# Designing a minibinder for a Bermanella GST N-terminal domain

The target was a GST N-terminal domain-containing protein from Bermanella.

Target sequence: MEKVASGLTLYVSDTCPYCTKVKKQVKHLNIPLTIKNLDRCHIYQKELLSGGGKAQVPCLKIDRSKGVEWVYRSEQIANYMDKKFQPKAKQRQLERASG

Starting binder sequence: SSDDAVILAYFRLLASNPEAKREFRKEVERAMAAADGDDEFNEQSYYRLMRRFARRYLRRRRR

Co-folded model of the target and the binder:
Amino acid sequence: MEKVASGLTLYVSDTCPYCTKVKKQVKHLNIPLTIKNLDRCHIYQKELLSGGGKAQVPCLKIDRSKGVEWVYRSEQIANYMDKKFQPKAKQRQLERASG
Amino acid sequence: SSDDAVILAYFRLLASNPEAKREFRKEVERAMAAADGDDEFNEQSYYRLMRRFARRYLRRRRR
């Protein structure tokens, strides 16, 4: 199943329990994104280092019209996903704080 | 940079060596089991373990 339109790519490794945690959140929120597993393709390692600046997983790549954003650490990724894809009280609270 | 080079070597190792991947998975599982309860195994602990593992393999490869 291809989810090409999201602009989100998640870089992971099979040995990383925090990658597993983020992948479960992706499933629970039904977030359309591409997963790149560094264990299987060394080119993904190079993308992560040269683009994001750190060869660490998990990492979320966010493609925007103005450029690319790289989010490291599972807690920061989870916060981004909750803010973007969880439509309940947390998103409402953030909007009021901004307003 | 030393930490980035070590991490890159780690992922190259995993991509080319199933035995090393299995060895490191066991190390992670043991560390998480030892941290059961209040003792923390957090994301920073994982990165430290990964870097130590990669450095050990880099030394082995130089033989």

All structures and binding effects described here were computed, not measured.

## The binder's aromatic side chains

The first design combined V28A in the binder's helix 2 with Y46E in helix 3, and it scored far below the start. V28 had rested against target P17, while Y46 had hydrogen-bonded to target T15 and lain along T15 through Y18. The mutant could not be placed reliably on the target. Both mutations removed nonpolar surface, a plausible cause, although their effects could not be separated.

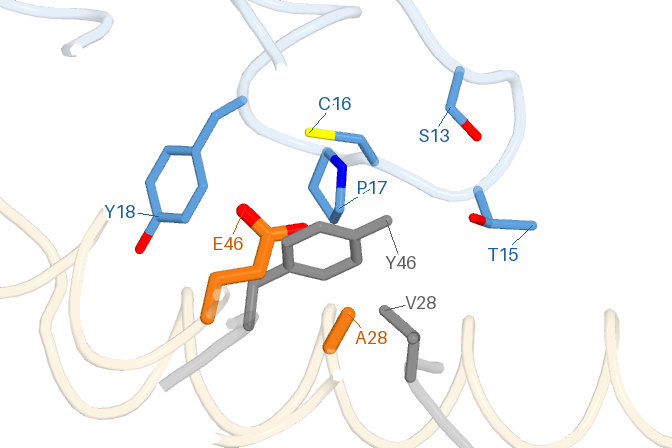
Y46E and V28A near target T15 to Y18, with old side chains in gray, new ones in orange and target residues in blue. The close-ups each come from a single predicted structure, whose polar contacts are dashed; the description keeps to bonds found in a majority of the models.

F11I in helix 1, paired with N42Y in the loop before helix 3, gave a poorer predicted binder than the start. F11 had leaned on target L38 and Q45, and N42 had made a backbone hydrogen bond to target Y18. The new binding arrangement was uncertain, so contacts could not show whether the lost ring or the bulkier loop was responsible.

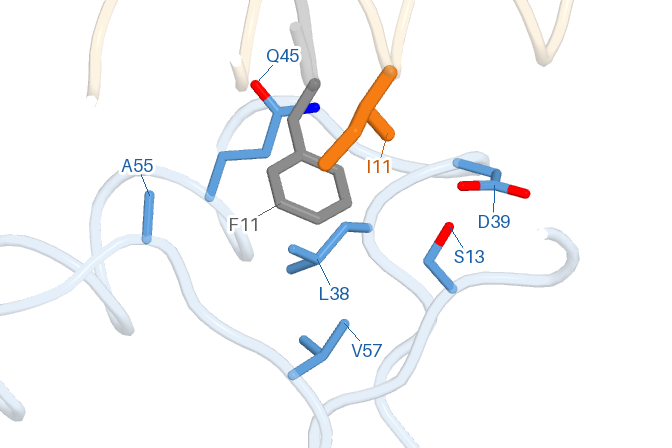
F11I with target S13, L38, D39 and Q45.

Y46Q alone scored below the start, again without a dependable model of the complex. Glutamine can form hydrogen bonds, but it lacks the broad, flat face that tyrosine had laid against target T15 through Y18. Polarity alone seemed insufficient here.

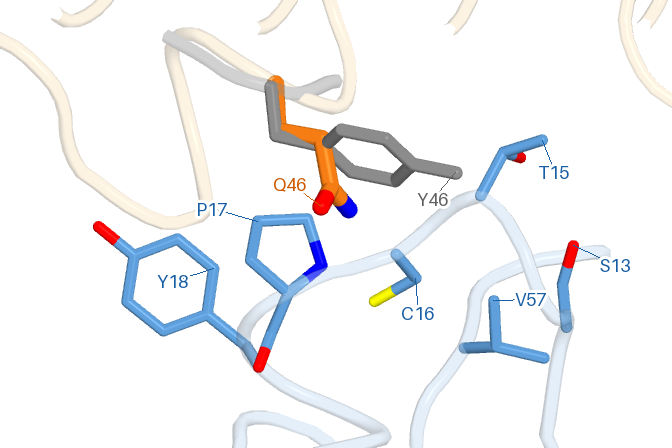
Y46Q with target T15, C16, P17 and Y18.

## Helix 1 and the edges of the site

With F11Y in helix 1 and Q44D in helix 3, the design scored above the start and became the best design so far. Y11 kept the contacts with target L38 and Q45 and also reached S13. Q44 had lacked a lasting partner, whereas D44 formed a salt bridge with target R73. Binder D4 also gained a hydrogen bond to the backbone of target A55. Either the added hydroxyl or the new charge pair could have helped.

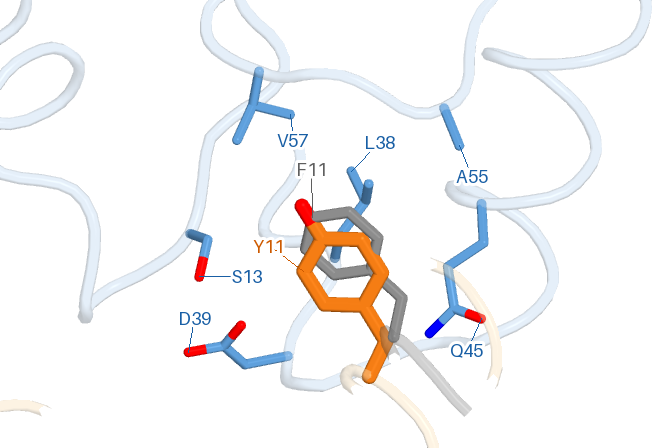
F11Y with target S13, L38, Q45 and A55.

Adding D4N and I7A in helix 1 and D38E in a binder loop produced a better predicted binder, and all three were carried forward. N4 kept the contact with target L49 and the hydrogen bond to the A55 backbone, and added one to the G53 backbone. Unlike aspartate, asparagine can donate hydrogen bonds from its side chain, which may suit an exposed target loop.

The smaller A7 still touched target A55, and binder Y47 gained a hydrogen bond to target Q56. Binder position 38 made no lasting contact before or after. No single mutation could be given the credit.

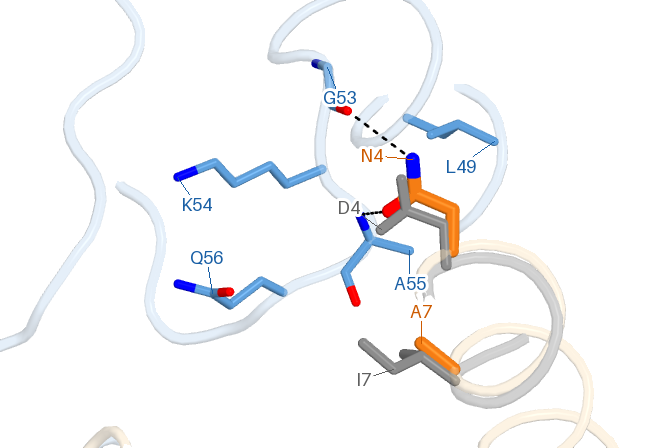
D4N and I7A beside target L49 and G53 to Q56.

Next came L14M in helix 1, which scored above the best design so far and replaced it. L14 had sat against target D39, whereas M14 only grazed T15 and D39, and binder K21 lost its packing against target D14. Methionine is more flexible than leucine, but the contacts did not explain the gain.

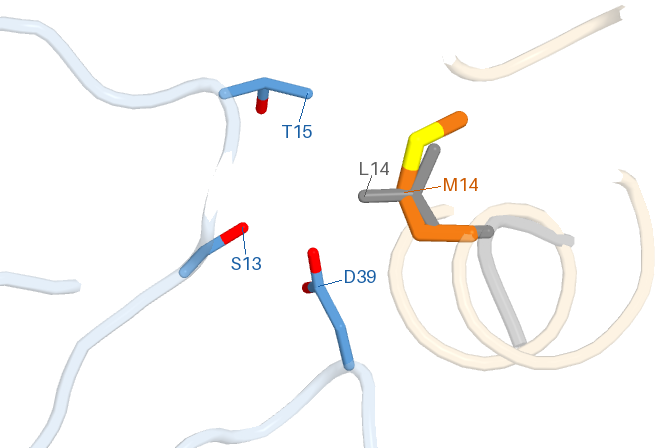
L14M with target S13, T15 and D39.

## The start of helix 3 and target Y18

N42G in the loop, together with E43D in helix 3, scored below the best design so far. Binder E43 had packed against target Y18 and R73, with a backbone hydrogen bond to Y18 and hydrogen bonds to the side chain and backbone of S74. D43 kept the S74 bonds, but neither mutated position retained its bond to Y18. Glycine may also have loosened the loop.

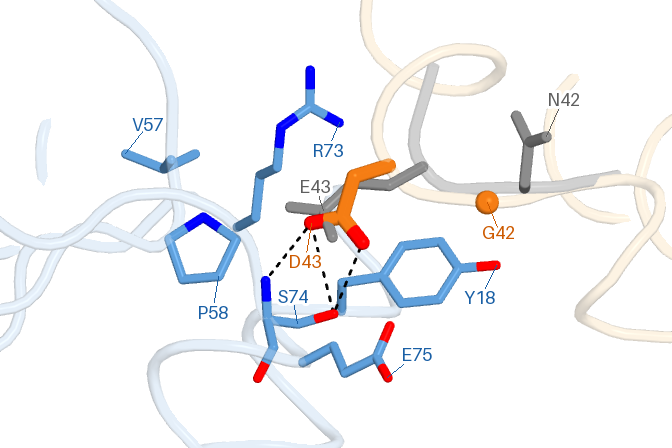
E43D and N42G with target Y18, R73 and S74.

The combination of N42G, E43D and Y46H was a poorer predicted binder than the best design so far. The same bonds to target Y18 disappeared, and H46 bonded to the T15 backbone but packed only on C16 and Y18. Helix 3 gained hydrogen bonds to target A55 and Q56, while binder N4 lost its bonds to G53 and A55. The new contacts apparently did not make up for the old ones.

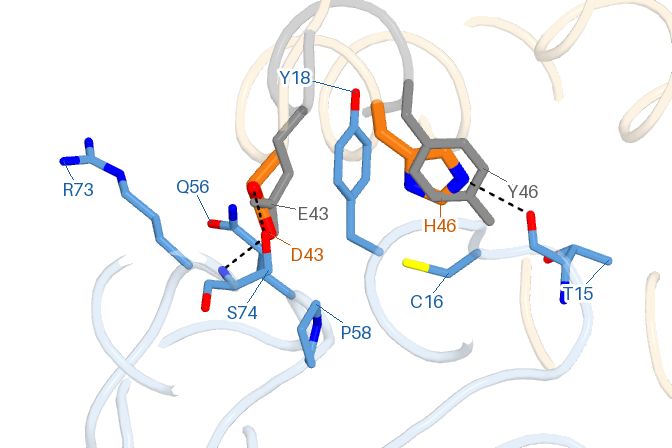
E43D and Y46H with target T15, C16, Y18, Q56 and S74.

On its own, E43D scored below the best design so far. D43 still held target S74, yet the backbone hydrogen bonds from binder positions 42 and 43 to target Y18 were gone, and binder F41 leaned on Y18 instead. Aspartate has glutamate's charge but is one methylene shorter, so reaching S74 may have shifted the start of the helix.

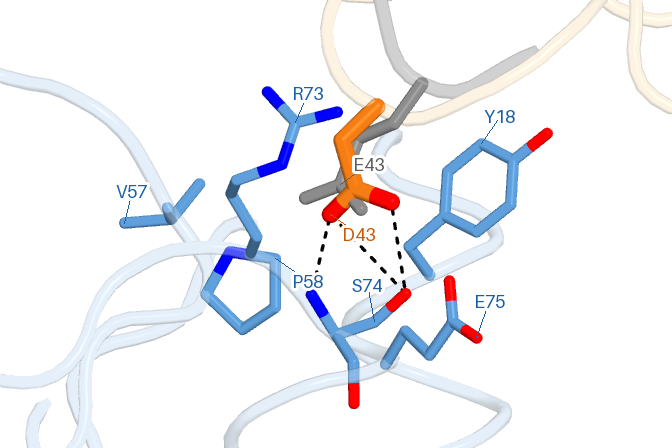
E43D with target Y18, P58, R73 and S74.

Y46H by itself gave a much poorer predicted binder than the best design so far. Histidine touched target C16 and Y18 but lost the hydrogen bond to T15 and the packing on T15 and P17. Binder Y11 gained contact with target V57. The smaller, more polar ring probably covered too little of the surface beneath position 46.

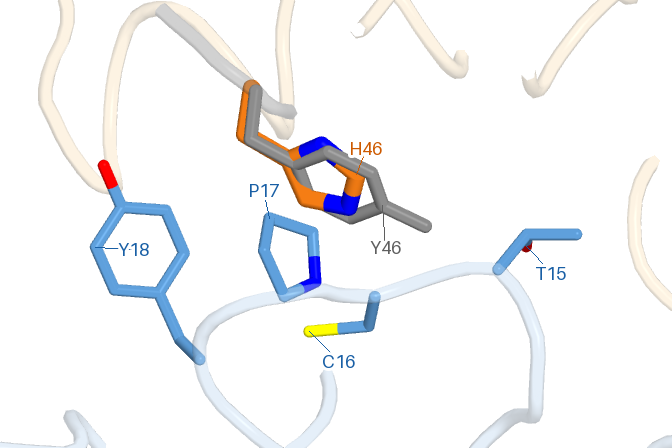
Y46H with target T15, C16, P17 and Y18.

A design carrying F24H and R25L in helix 2, plus E43D, scored below the best design so far. H24 only brushed target T15, where F24 had packed. L25 kept contact with T15 but lost arginine's packing on target D14 and hydrogen bond to its backbone. D43 again lacked the Y18 bond, and binder K21 lost its salt bridge to target D39. Any of these losses could have contributed.

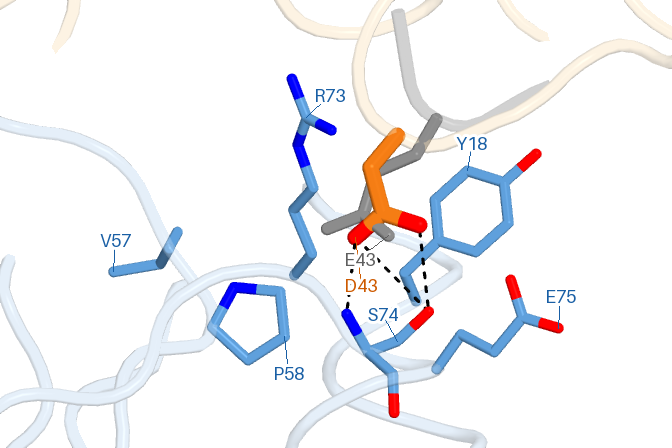
E43D with target Y18, V57, R73 and S74.

## Helix 3 along target Q56, V57 and S74

Y47N scored about level with the best design so far and was not kept. The binder's tyrosine had packed on target Q56 and V57 and hydrogen-bonded to both, whereas asparagine merely rested against Q56. A residue can look well connected in a model and still add little to predicted binding.

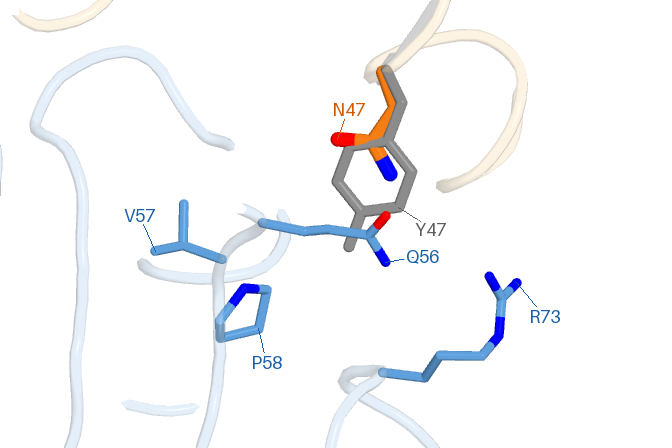
Y47N with target Q56, V57 and P58.

With E43M, the design fell far below the best design so far. Methionine packed against target Y18, P58, R73 and S74, but the hydrogen bonds to Y18 and S74 vanished. Binder Y46 also lost its packing on Y18, and binder A7 came away from target A55. Similar length was apparently no substitute for a carboxylate, which accepts hydrogen bonds well.

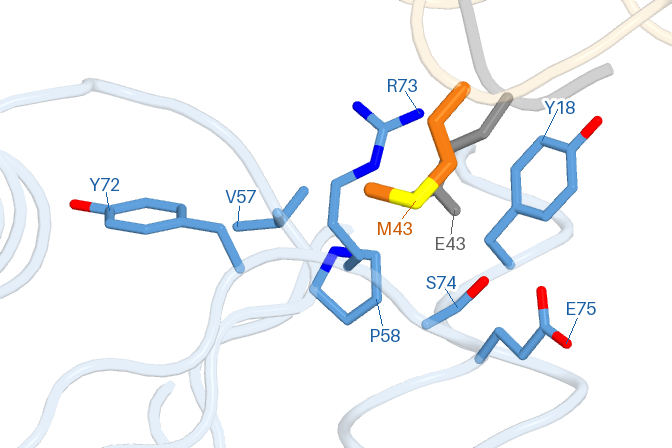
E43M with target Y18, P58, R73 and S74.

Pairing R25L with Y47F made a poorer predicted binder than the best design so far. F47 stayed against target Q56 and V57 without the hydrogen bonds, and L25 again lost target D14. Elsewhere, the binder lost K21's salt bridge to D39, V28's contact with P17 and Y46's bond to T15. Since position 47 had tolerated asparagine, R25L was the likelier cause, though it was never tested alone.

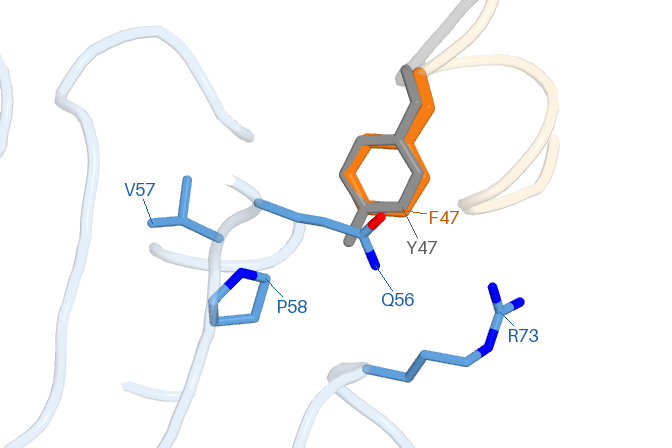
Y47F with target Q56, V57 and R73.

F24H, E43D and Y47F together scored about the same as the best design so far, which stayed in place. H24 packed on target T15, and F47 moved toward target K54 and A55 while still touching Q56. D43 lost the Y18 bond, but it and binder D44 gained hydrogen bonds to Q56. Binder A7 and L8 left A55, and K21 lost its salt bridge to target D14. This rearrangement may have offset the cost of E43D, although the contacts did not settle why.

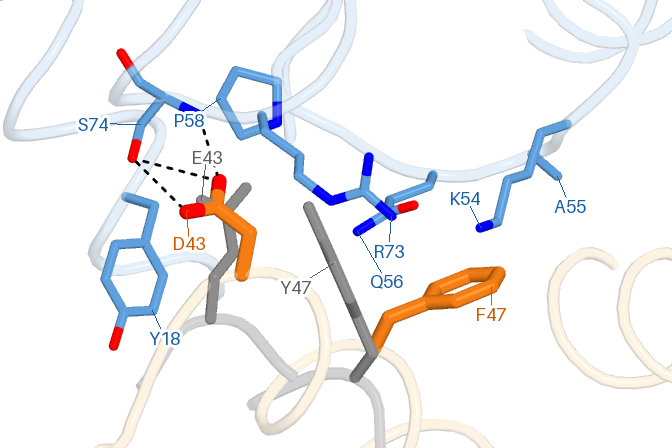
E43D and Y47F with target Y18, K54, A55, Q56 and S74.

The single mutation E43T scored far below the best design so far. Threonine made only glancing contact with target Y18 and S74 and kept none of glutamate's hydrogen bonds. Short, uncharged and branched near the backbone, it probably could not reach far enough to use its hydroxyl.

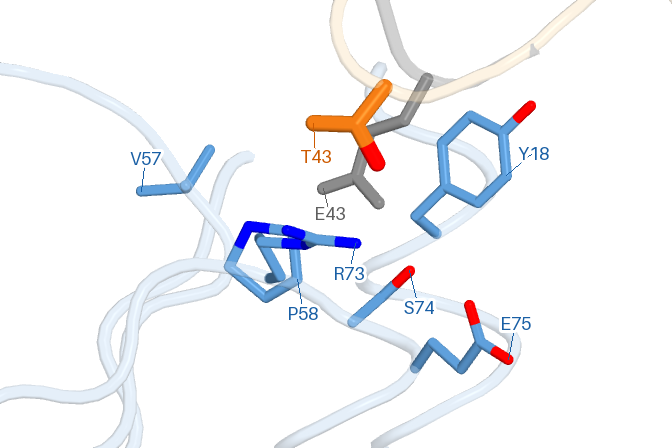
E43T with target Y18, R73 and S74.

## Around target T15

E38D in the binder loop, with D44S and Y46F in helix 3, gave a poorer predicted binder than the best design so far. Binder position 38 still had no lasting partner. S44 replaced the salt bridge to target R73 with a hydrogen bond, and F46 preserved the packing on target T15 through Y18 but had no hydroxyl to bond to T15. Either polar change could have explained the drop.

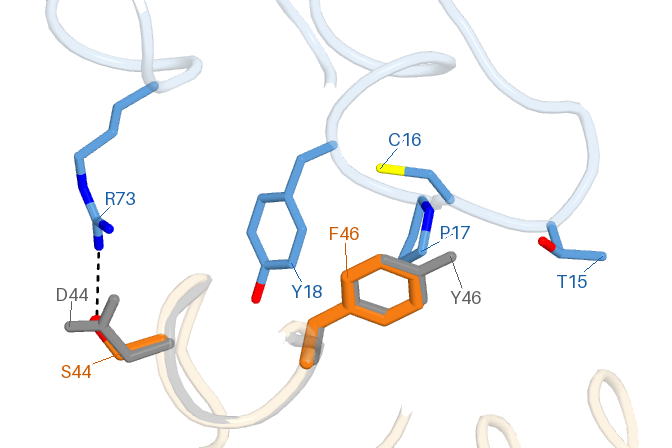
Y46F and D44S with target T15 to Y18 and R73.

Y10F in helix 1 scored roughly level with the best design so far and was not adopted. The hydrogen bond to target T15 disappeared, leaving only a faint touch, while binder Y11 gained contact with target V57 and binder A15 with target D39. This hydroxyl seemed dispensable, or its loss was balanced by the new packing.

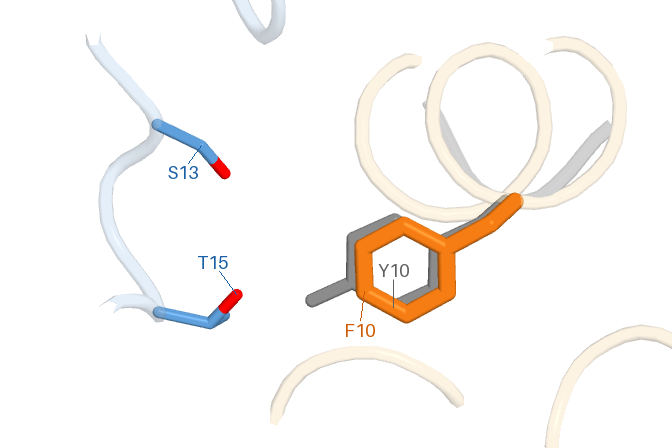
Y10F with target S13 and T15.

K21V in helix 2, combined with E43D, was a much poorer predicted binder than the best design so far. K21 had formed salt bridges with target D14 and D39 and packed on T15, but valine hardly reached T15 and offered no charge. D43 once more kept target S74 and lost the Y18 bond. The drop exceeded that of E43D alone, suggesting that the lysine mattered.

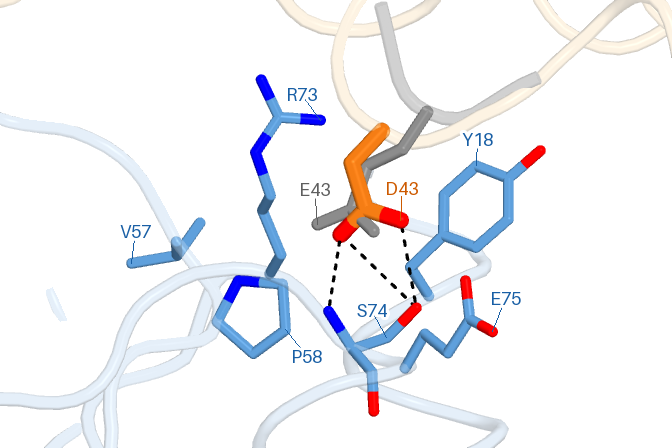
E43D with target Y18, R73, S74 and E75.

## What the target wants from a binder

The best design overall carried D4N, I7A, F11Y, L14M, D38E and Q44D. It scored far above the start, and its interface was modelled with confidence.

Final binder sequence: SSDNAVALAYYRLMASNPEAKREFRKEVERAMAAADGEDEFNEDSYYRLMRRFARRYLRRRRR

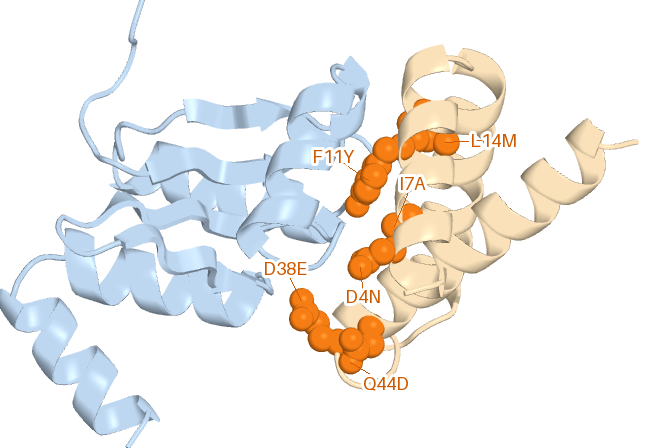
The final complex, with the target in pale blue, the binder in pale orange and side chains that differ from the start as orange spheres.

The predictions pointed most clearly to binder positions 43 and 46. They favored glutamate at 43, with the reach and polarity to engage target Y18 and S74, and tyrosine at 46, covering target T15 through Y18 and bonding to T15. Methionine or threonine at 43 and histidine or glutamine at 46 were substitutions to avoid, and aspartate at 43 usually fared worse too.

With evidence only from combined mutations, the predictions favored complementary charges: binder K21 facing target D14 and D39, R25 beside D14, and D44 facing R73. On the same footing, they favored asparagine at 4 and alanine at 7 against the target's G53 to A55 loop, and tyrosine at 11 near target L38 and Q45. Methionine at 14 was preferred to leucine for reasons that remained unclear. Binder positions 10 and 47 were more forgiving, each giving up hydrogen bonding with little change in predicted binding.